Scientist: The target is a metallo-beta-lactamase domain-containing protein from an Opitutae bacterium.

Target sequence: MDFQPIQITQWVSDKDKLDLFGREVDVLHVPGHCPGNVAFHVPSEGWCFVGDAIFAGSIGRTDLPGGDFATLEKSIKEKLYTLPPATSLHPGHGPDTTVEREMATNPFVPA

Starting antibody Fv: VH: QVQLKQSGPGLVQPGGSLSITCTVSGFTNDRYTDHWVRQSPGKGLEWLGVIYSDGSADYNTPFTSRLSINKDNSKSQVFFKMNSLQSNDTAIYYCARVDLNLGRIIYYWGQGTLVTVSA VL: DIQMTQSPVILSVSPGERVSFSCRASQSILKNLHWYQQRTNGSPRLLIKYATELVSGIPSRFSGSGSGTDFTLSINSVESEDIADYYCQQAFGYPYTFGAGTKLELK

Colleague: Every structure here, and every gain, loss or lack of change, is a computed estimate rather than a measurement.

Scientist: Numbering each chain sequentially, what does heavy R104F + light N32G do?

Colleague: It is predicted to destabilize the complex severely. Heavy Arg104 packs against target Ala104 and Thr105 and hydrogen-bonds to the target's Asn106 backbone, while light Asn32 bonds to the backbone of target Pro107. Neither new residue has a side chain that can make such bonds. That may explain the loss, but the variant has no reliable pose.

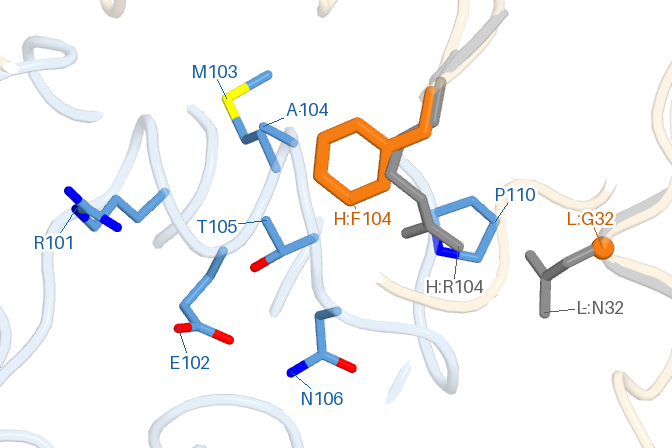
Heavy R104F + light N32G overlaid on the earlier pose near target Ala104, Thr105 and Asn106, with old side chains gray, new ones orange and target residues blue. Here and below, any dashes link polar atoms that lie close in one sampled model; the text goes by what most predictions agree on, which may be fewer bonds.

Scientist: What about heavy D58L?

Colleague: This swap is predicted to impair binding. Heavy Asp58 forms a salt bridge with target Arg101. The new pose is uncertain, but uncharged leucine would necessarily give up that pairing.

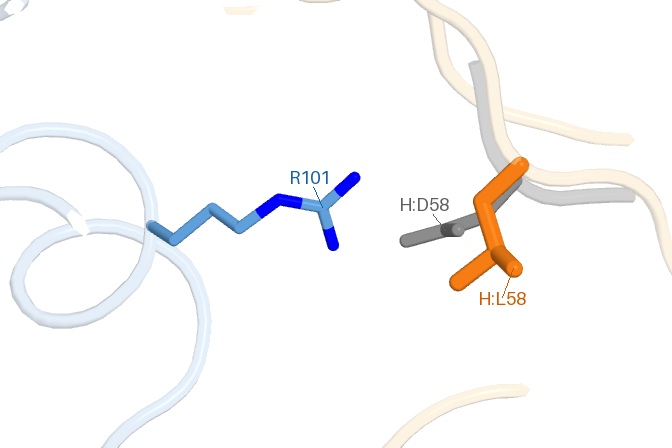
Heavy D58L overlaid on the earlier pose beside target Arg101.

Scientist: And light Y96F?

Colleague: It is predicted to be neutral. Light Tyr96 only grazes target Ala104, and phenylalanine makes no consistent contact, so the hydroxyl seems dispensable. The starting sequence remains the working design.

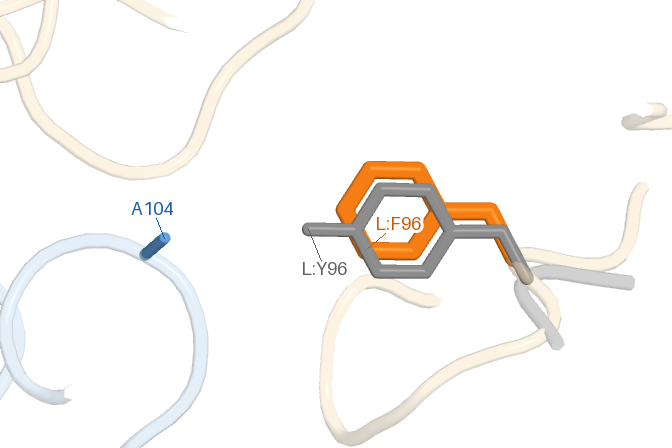
Light Y96F near target Ala104.

Scientist: How does heavy D30Y + light Y96L fare?

Colleague: The pair is predicted to be harmful. Heavy Asp30 rests against target Pro85, and light Tyr96 is marginal to the interface. One swap adds a bulky ring and the other removes one, but without a dependable pose or separate trials, neither can be blamed.

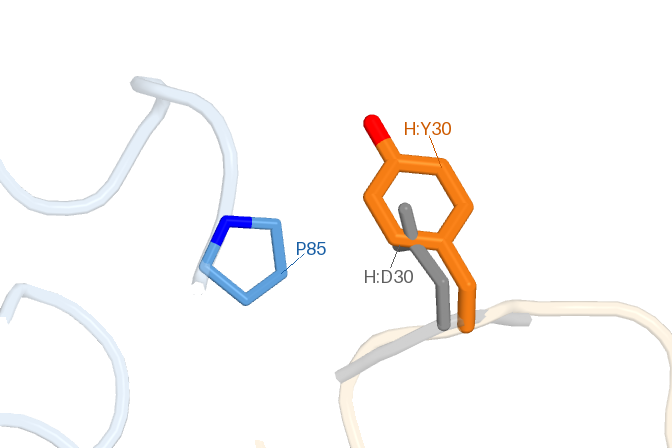
Heavy D30Y beside target Pro85.

Scientist: Suppose heavy D58L + light Y96F come together.

Colleague: Together they are predicted to be deleterious. The pose is unclear, but the single swaps point to the missing salt bridge with target Arg101: heavy D58L is unfavorable alone, whereas light Y96F makes little difference.

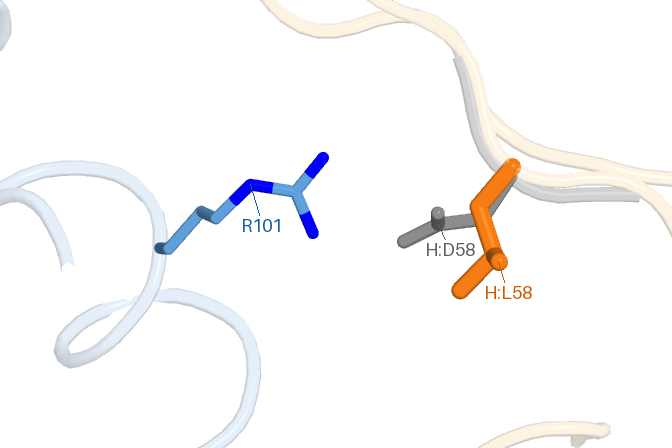
Heavy D58L overlaid on the earlier pose next to target Arg101.

Scientist: What happens with heavy T33S + S56Q?

Colleague: This trial is predicted to destabilize the complex. Heavy Thr33 brushes target Glu100 and Ala104, and heavy Ser56 brushes target Arg101. Such faint contacts don't explain the result, and the variant cannot be placed with confidence.

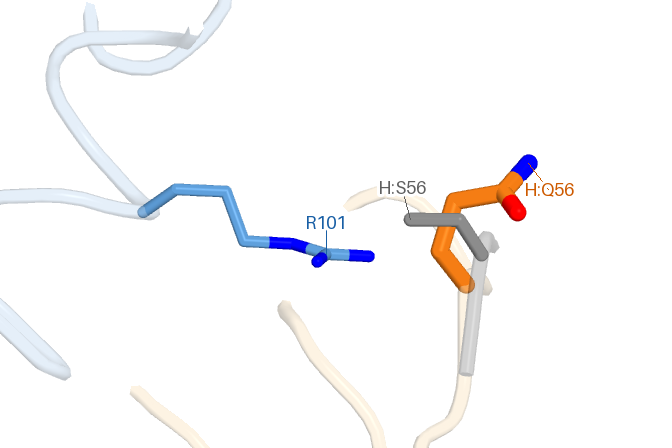
Heavy S56Q near target Arg101.

Scientist: And heavy Y32H + R104N?

Colleague: These swaps are predicted to improve binding, and both enter the working design. Heavy His32 skims target Glu100 just as tyrosine does. Heavy Asn104 gives up arginine's contacts with target Thr105 and Asn106, instead bonding to the backbone of target Ala104 and packing against that residue. Light Asn32 gains packing on target Pro107, and heavy Asp54 no longer sits close to the like charge of target Glu100. A short polar side chain may suit this backbone, though the credit cannot be divided between the swaps.

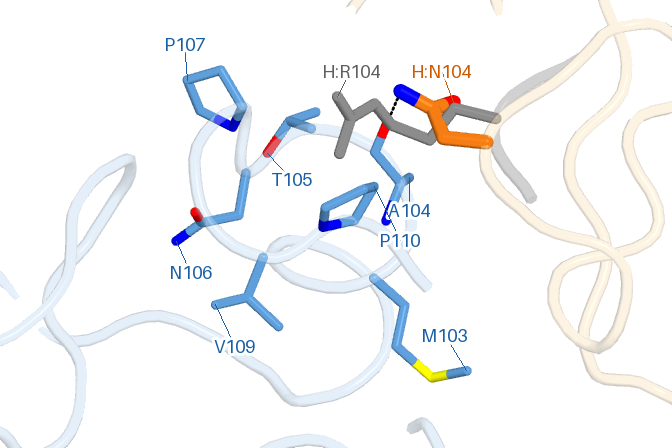
Heavy R104N beside target Ala104, Thr105 and Asn106.

Scientist: What comes of heavy Y52P + light F92L?

Colleague: The combination is predicted to be very harmful. Heavy Tyr52 lies against target Glu100 and Arg101, and light Phe92 against target Pro107. Both aromatic surfaces disappear, and proline could also distort heavy CDR-H2. With no trustworthy pose, those remain possible reasons.

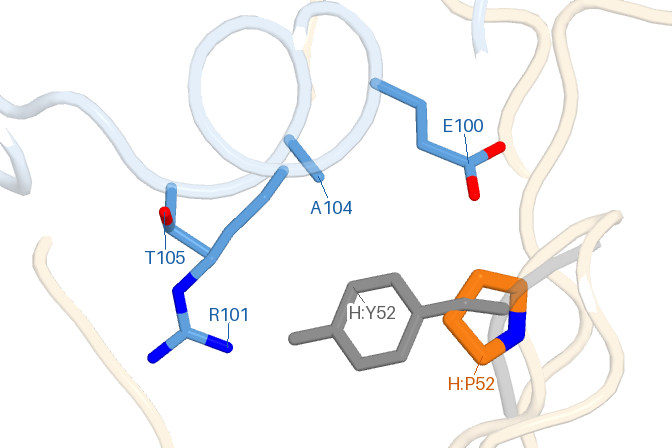
Heavy Y52P near target Glu100 and Arg101.

Scientist: How about heavy Y52F + light Y96W?

Colleague: This pair is predicted to stabilize the complex and is carried forward. Heavy Phe52 keeps the packing on target Glu100 and Arg101 and adds target Ala104, a small nonpolar partner suited to a hydrophobic ring. Light Trp96 loses tyrosine's faint touch on that alanine and has no steady target contact. It could still help indirectly, so the gain belongs to the pair.

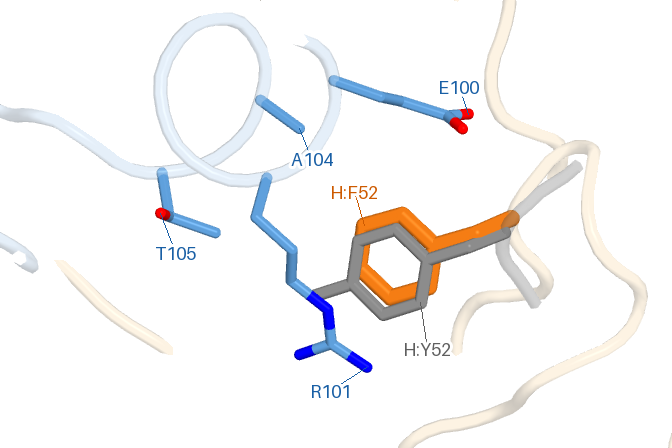
Heavy Y52F with target Glu100, Arg101 and Ala104.

Scientist: What is the result for heavy R31F + light L30V?

Colleague: It is predicted to impair binding sharply. Heavy Arg31 hydrogen-bonds to the backbones of target Tyr81, Thr82 and Leu83 and packs on target Pro85. Phenylalanine packs on target Pro85 and Met103 but makes none of those bonds. Meanwhile, shortening light Leu30 to valine loses the contact with target Phe108. Either loss could matter.

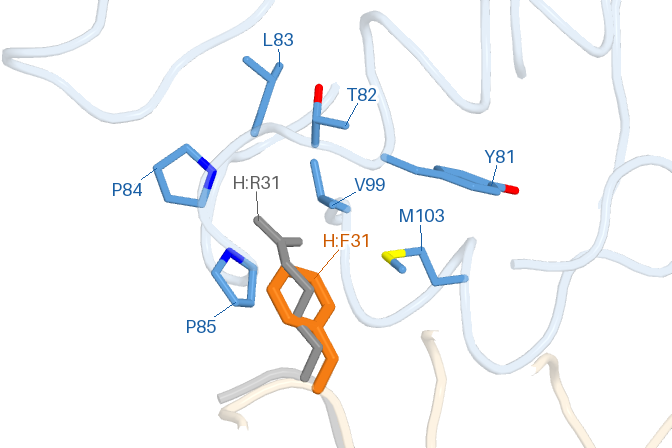
Heavy R31F beside target Tyr81, Thr82, Leu83, Pro85 and Met103.

Scientist: And light F92D?

Colleague: That swap is predicted to be deleterious. Light Phe92 packs on target Pro107, whereas aspartate only grazes it and target Thr105. Aromatic rings pack well against proline, and a small charged group is probably a poor substitute.

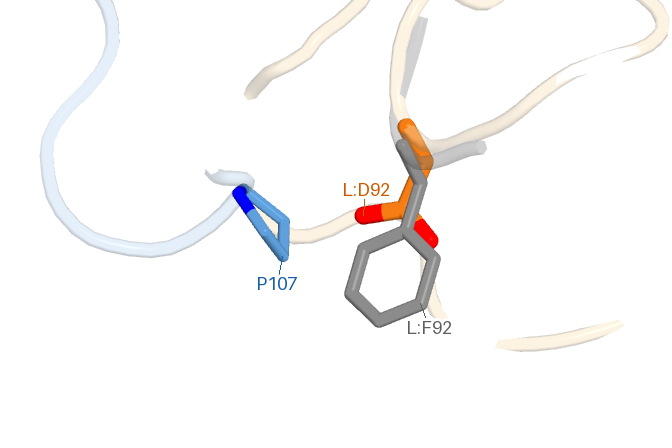
Light F92D next to target Pro107.

Scientist: What does light L30A do?

Colleague: It is predicted to destabilize the complex greatly. Alanine loses leucine's contact with target Phe108, and nearby light Asn32 loses both its hydrogen bond and its packing with target Pro107. Heavy Asp30 gains packing on target Pro85, apparently too little to compensate. Since valine also falls short of target Phe108, leucine's reach seems important for holding this target loop.

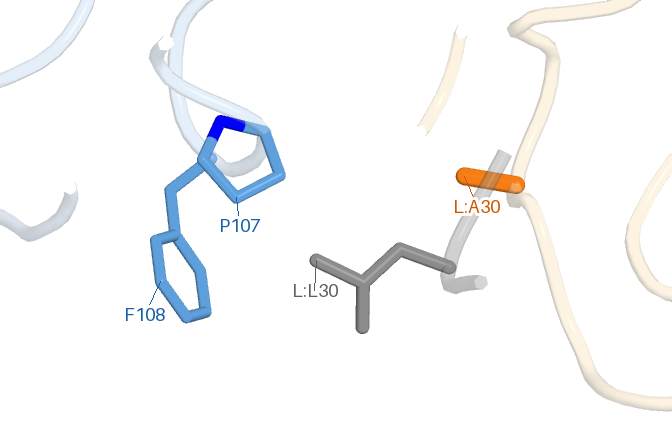
Light L30A near target Pro107 and Phe108.

Scientist: What about heavy L100I + light F92D?

Colleague: The two are predicted to be strongly deleterious. Heavy Leu100 nestles against target Met103, Ala104 and Ala111, and light Phe92 covers target Pro107. The drop is larger than for light F92D alone, so isoleucine's branching near the backbone may fit poorly, though there is no reliable pose to confirm it.

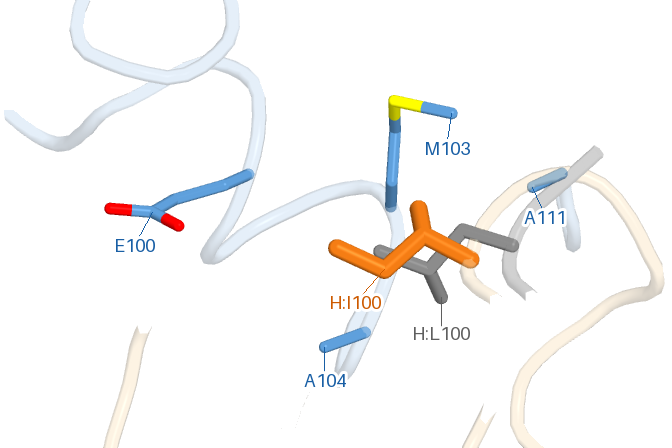
Heavy L100I among target Glu100, Met103, Ala104 and Ala111.

Scientist: And heavy N29S?

Colleague: It is predicted to be highly beneficial and joins the working design. Neither asparagine nor serine makes steady target contact at this CDR-H1 position. Elsewhere, heavy Arg31 gains packing on target Met103 but loses its bond to target Thr82. Heavy Leu100 trades target Ala111 for target Glu100, and light Tyr50 gains a hydrogen bond to the backbone of target Ala111. Serine may let the loop settle differently, but the contacts don't clearly explain so large a gain.

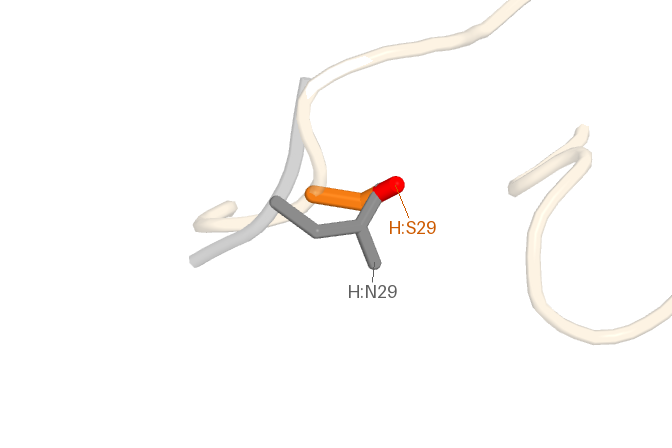
Heavy N29S, with no target residue close enough to be drawn.

Scientist: How does heavy D30E + light Y94G turn out?

Colleague: It is predicted to impair binding severely. Heavy Asp30 packs on target Pro85, and light Tyr94 on target Thr105. Glutamate keeps the charge but is longer, while glycine removes the ring and may loosen light CDR-L3. The pose is unresolved, and the effects cannot be separated.

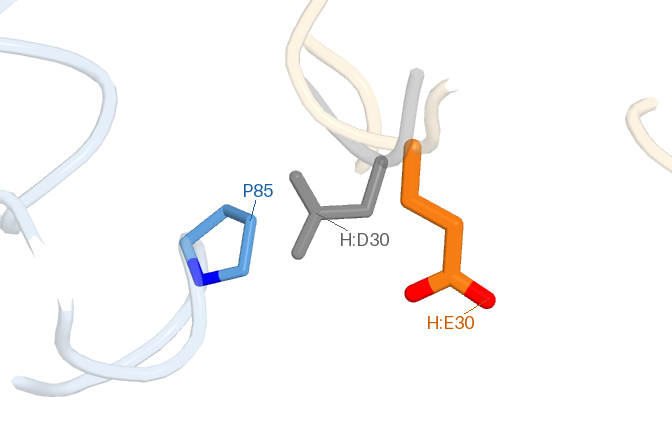
Heavy D30E beside target Pro85.

Scientist: Which design comes out best overall?

Colleague: The one carrying heavy N29S + Y32H + Y52F + R104N and light Y96W. It is predicted to bind far better than the start, and its interface is modelled with confidence.

Its sequence is: VH: QVQLKQSGPGLVQPGGSLSITCTVSGFTSDRHTDHWVRQSPGKGLEWLGVIFSDGSADYNTPFTSRLSINKDNSKSQVFFKMNSLQSNDTAIYYCARVDLNLGNIIYYWGQGTLVTVSA VL: DIQMTQSPVILSVSPGERVSFSCRASQSILKNLHWYQQRTNGSPRLLIKYATELVSGIPSRFSGSGSGTDFTLSINSVESEDIADYYCQQAFGYPWTFGAGTKLELK

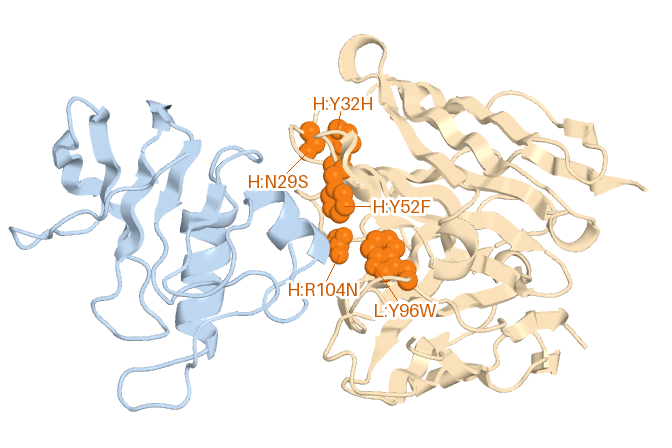
The final complex, with the target pale blue, the binder pale orange and the side chains that differ from the start as orange spheres.

Scientist: So what does this target want from a binder?

Colleague: The predictions favor nonpolar packing framed by well-placed polar groups. Along the target helix around Glu100 to Thr105, that means an aromatic ring at heavy 52, leucine at heavy 100 and an acid at heavy 58 for target Arg101. Heavy Ser53 hydrogen-bonds to target Glu100, heavy Asn104 bonds to the target's Ala104 backbone, and light Tyr94 covers target Thr105. Beside the helix, heavy Arg31 supplies hydrogen bonds to the backbones of target Tyr81 and Leu83.

On the target's terminal loop, they favor light Leu30 against target Phe108, with light Phe92 and Asn32 holding target Pro107. Light Tyr50 meets target Pro110 and Ala111, and light Lys31 pairs with target Glu73 despite nearby target Lys77, though neither light position is varied. Away from direct contact, serine is preferred to asparagine at heavy 29.

The clearest things to avoid are shortening light Leu30, putting aspartate at light 92 and replacing heavy Asp58 with leucine. On evidence from paired swaps only, the predictions also discourage removing the rings at heavy 52 and light 94, or the hydrogen-bonding side chains at heavy 31, heavy 104 and light 32.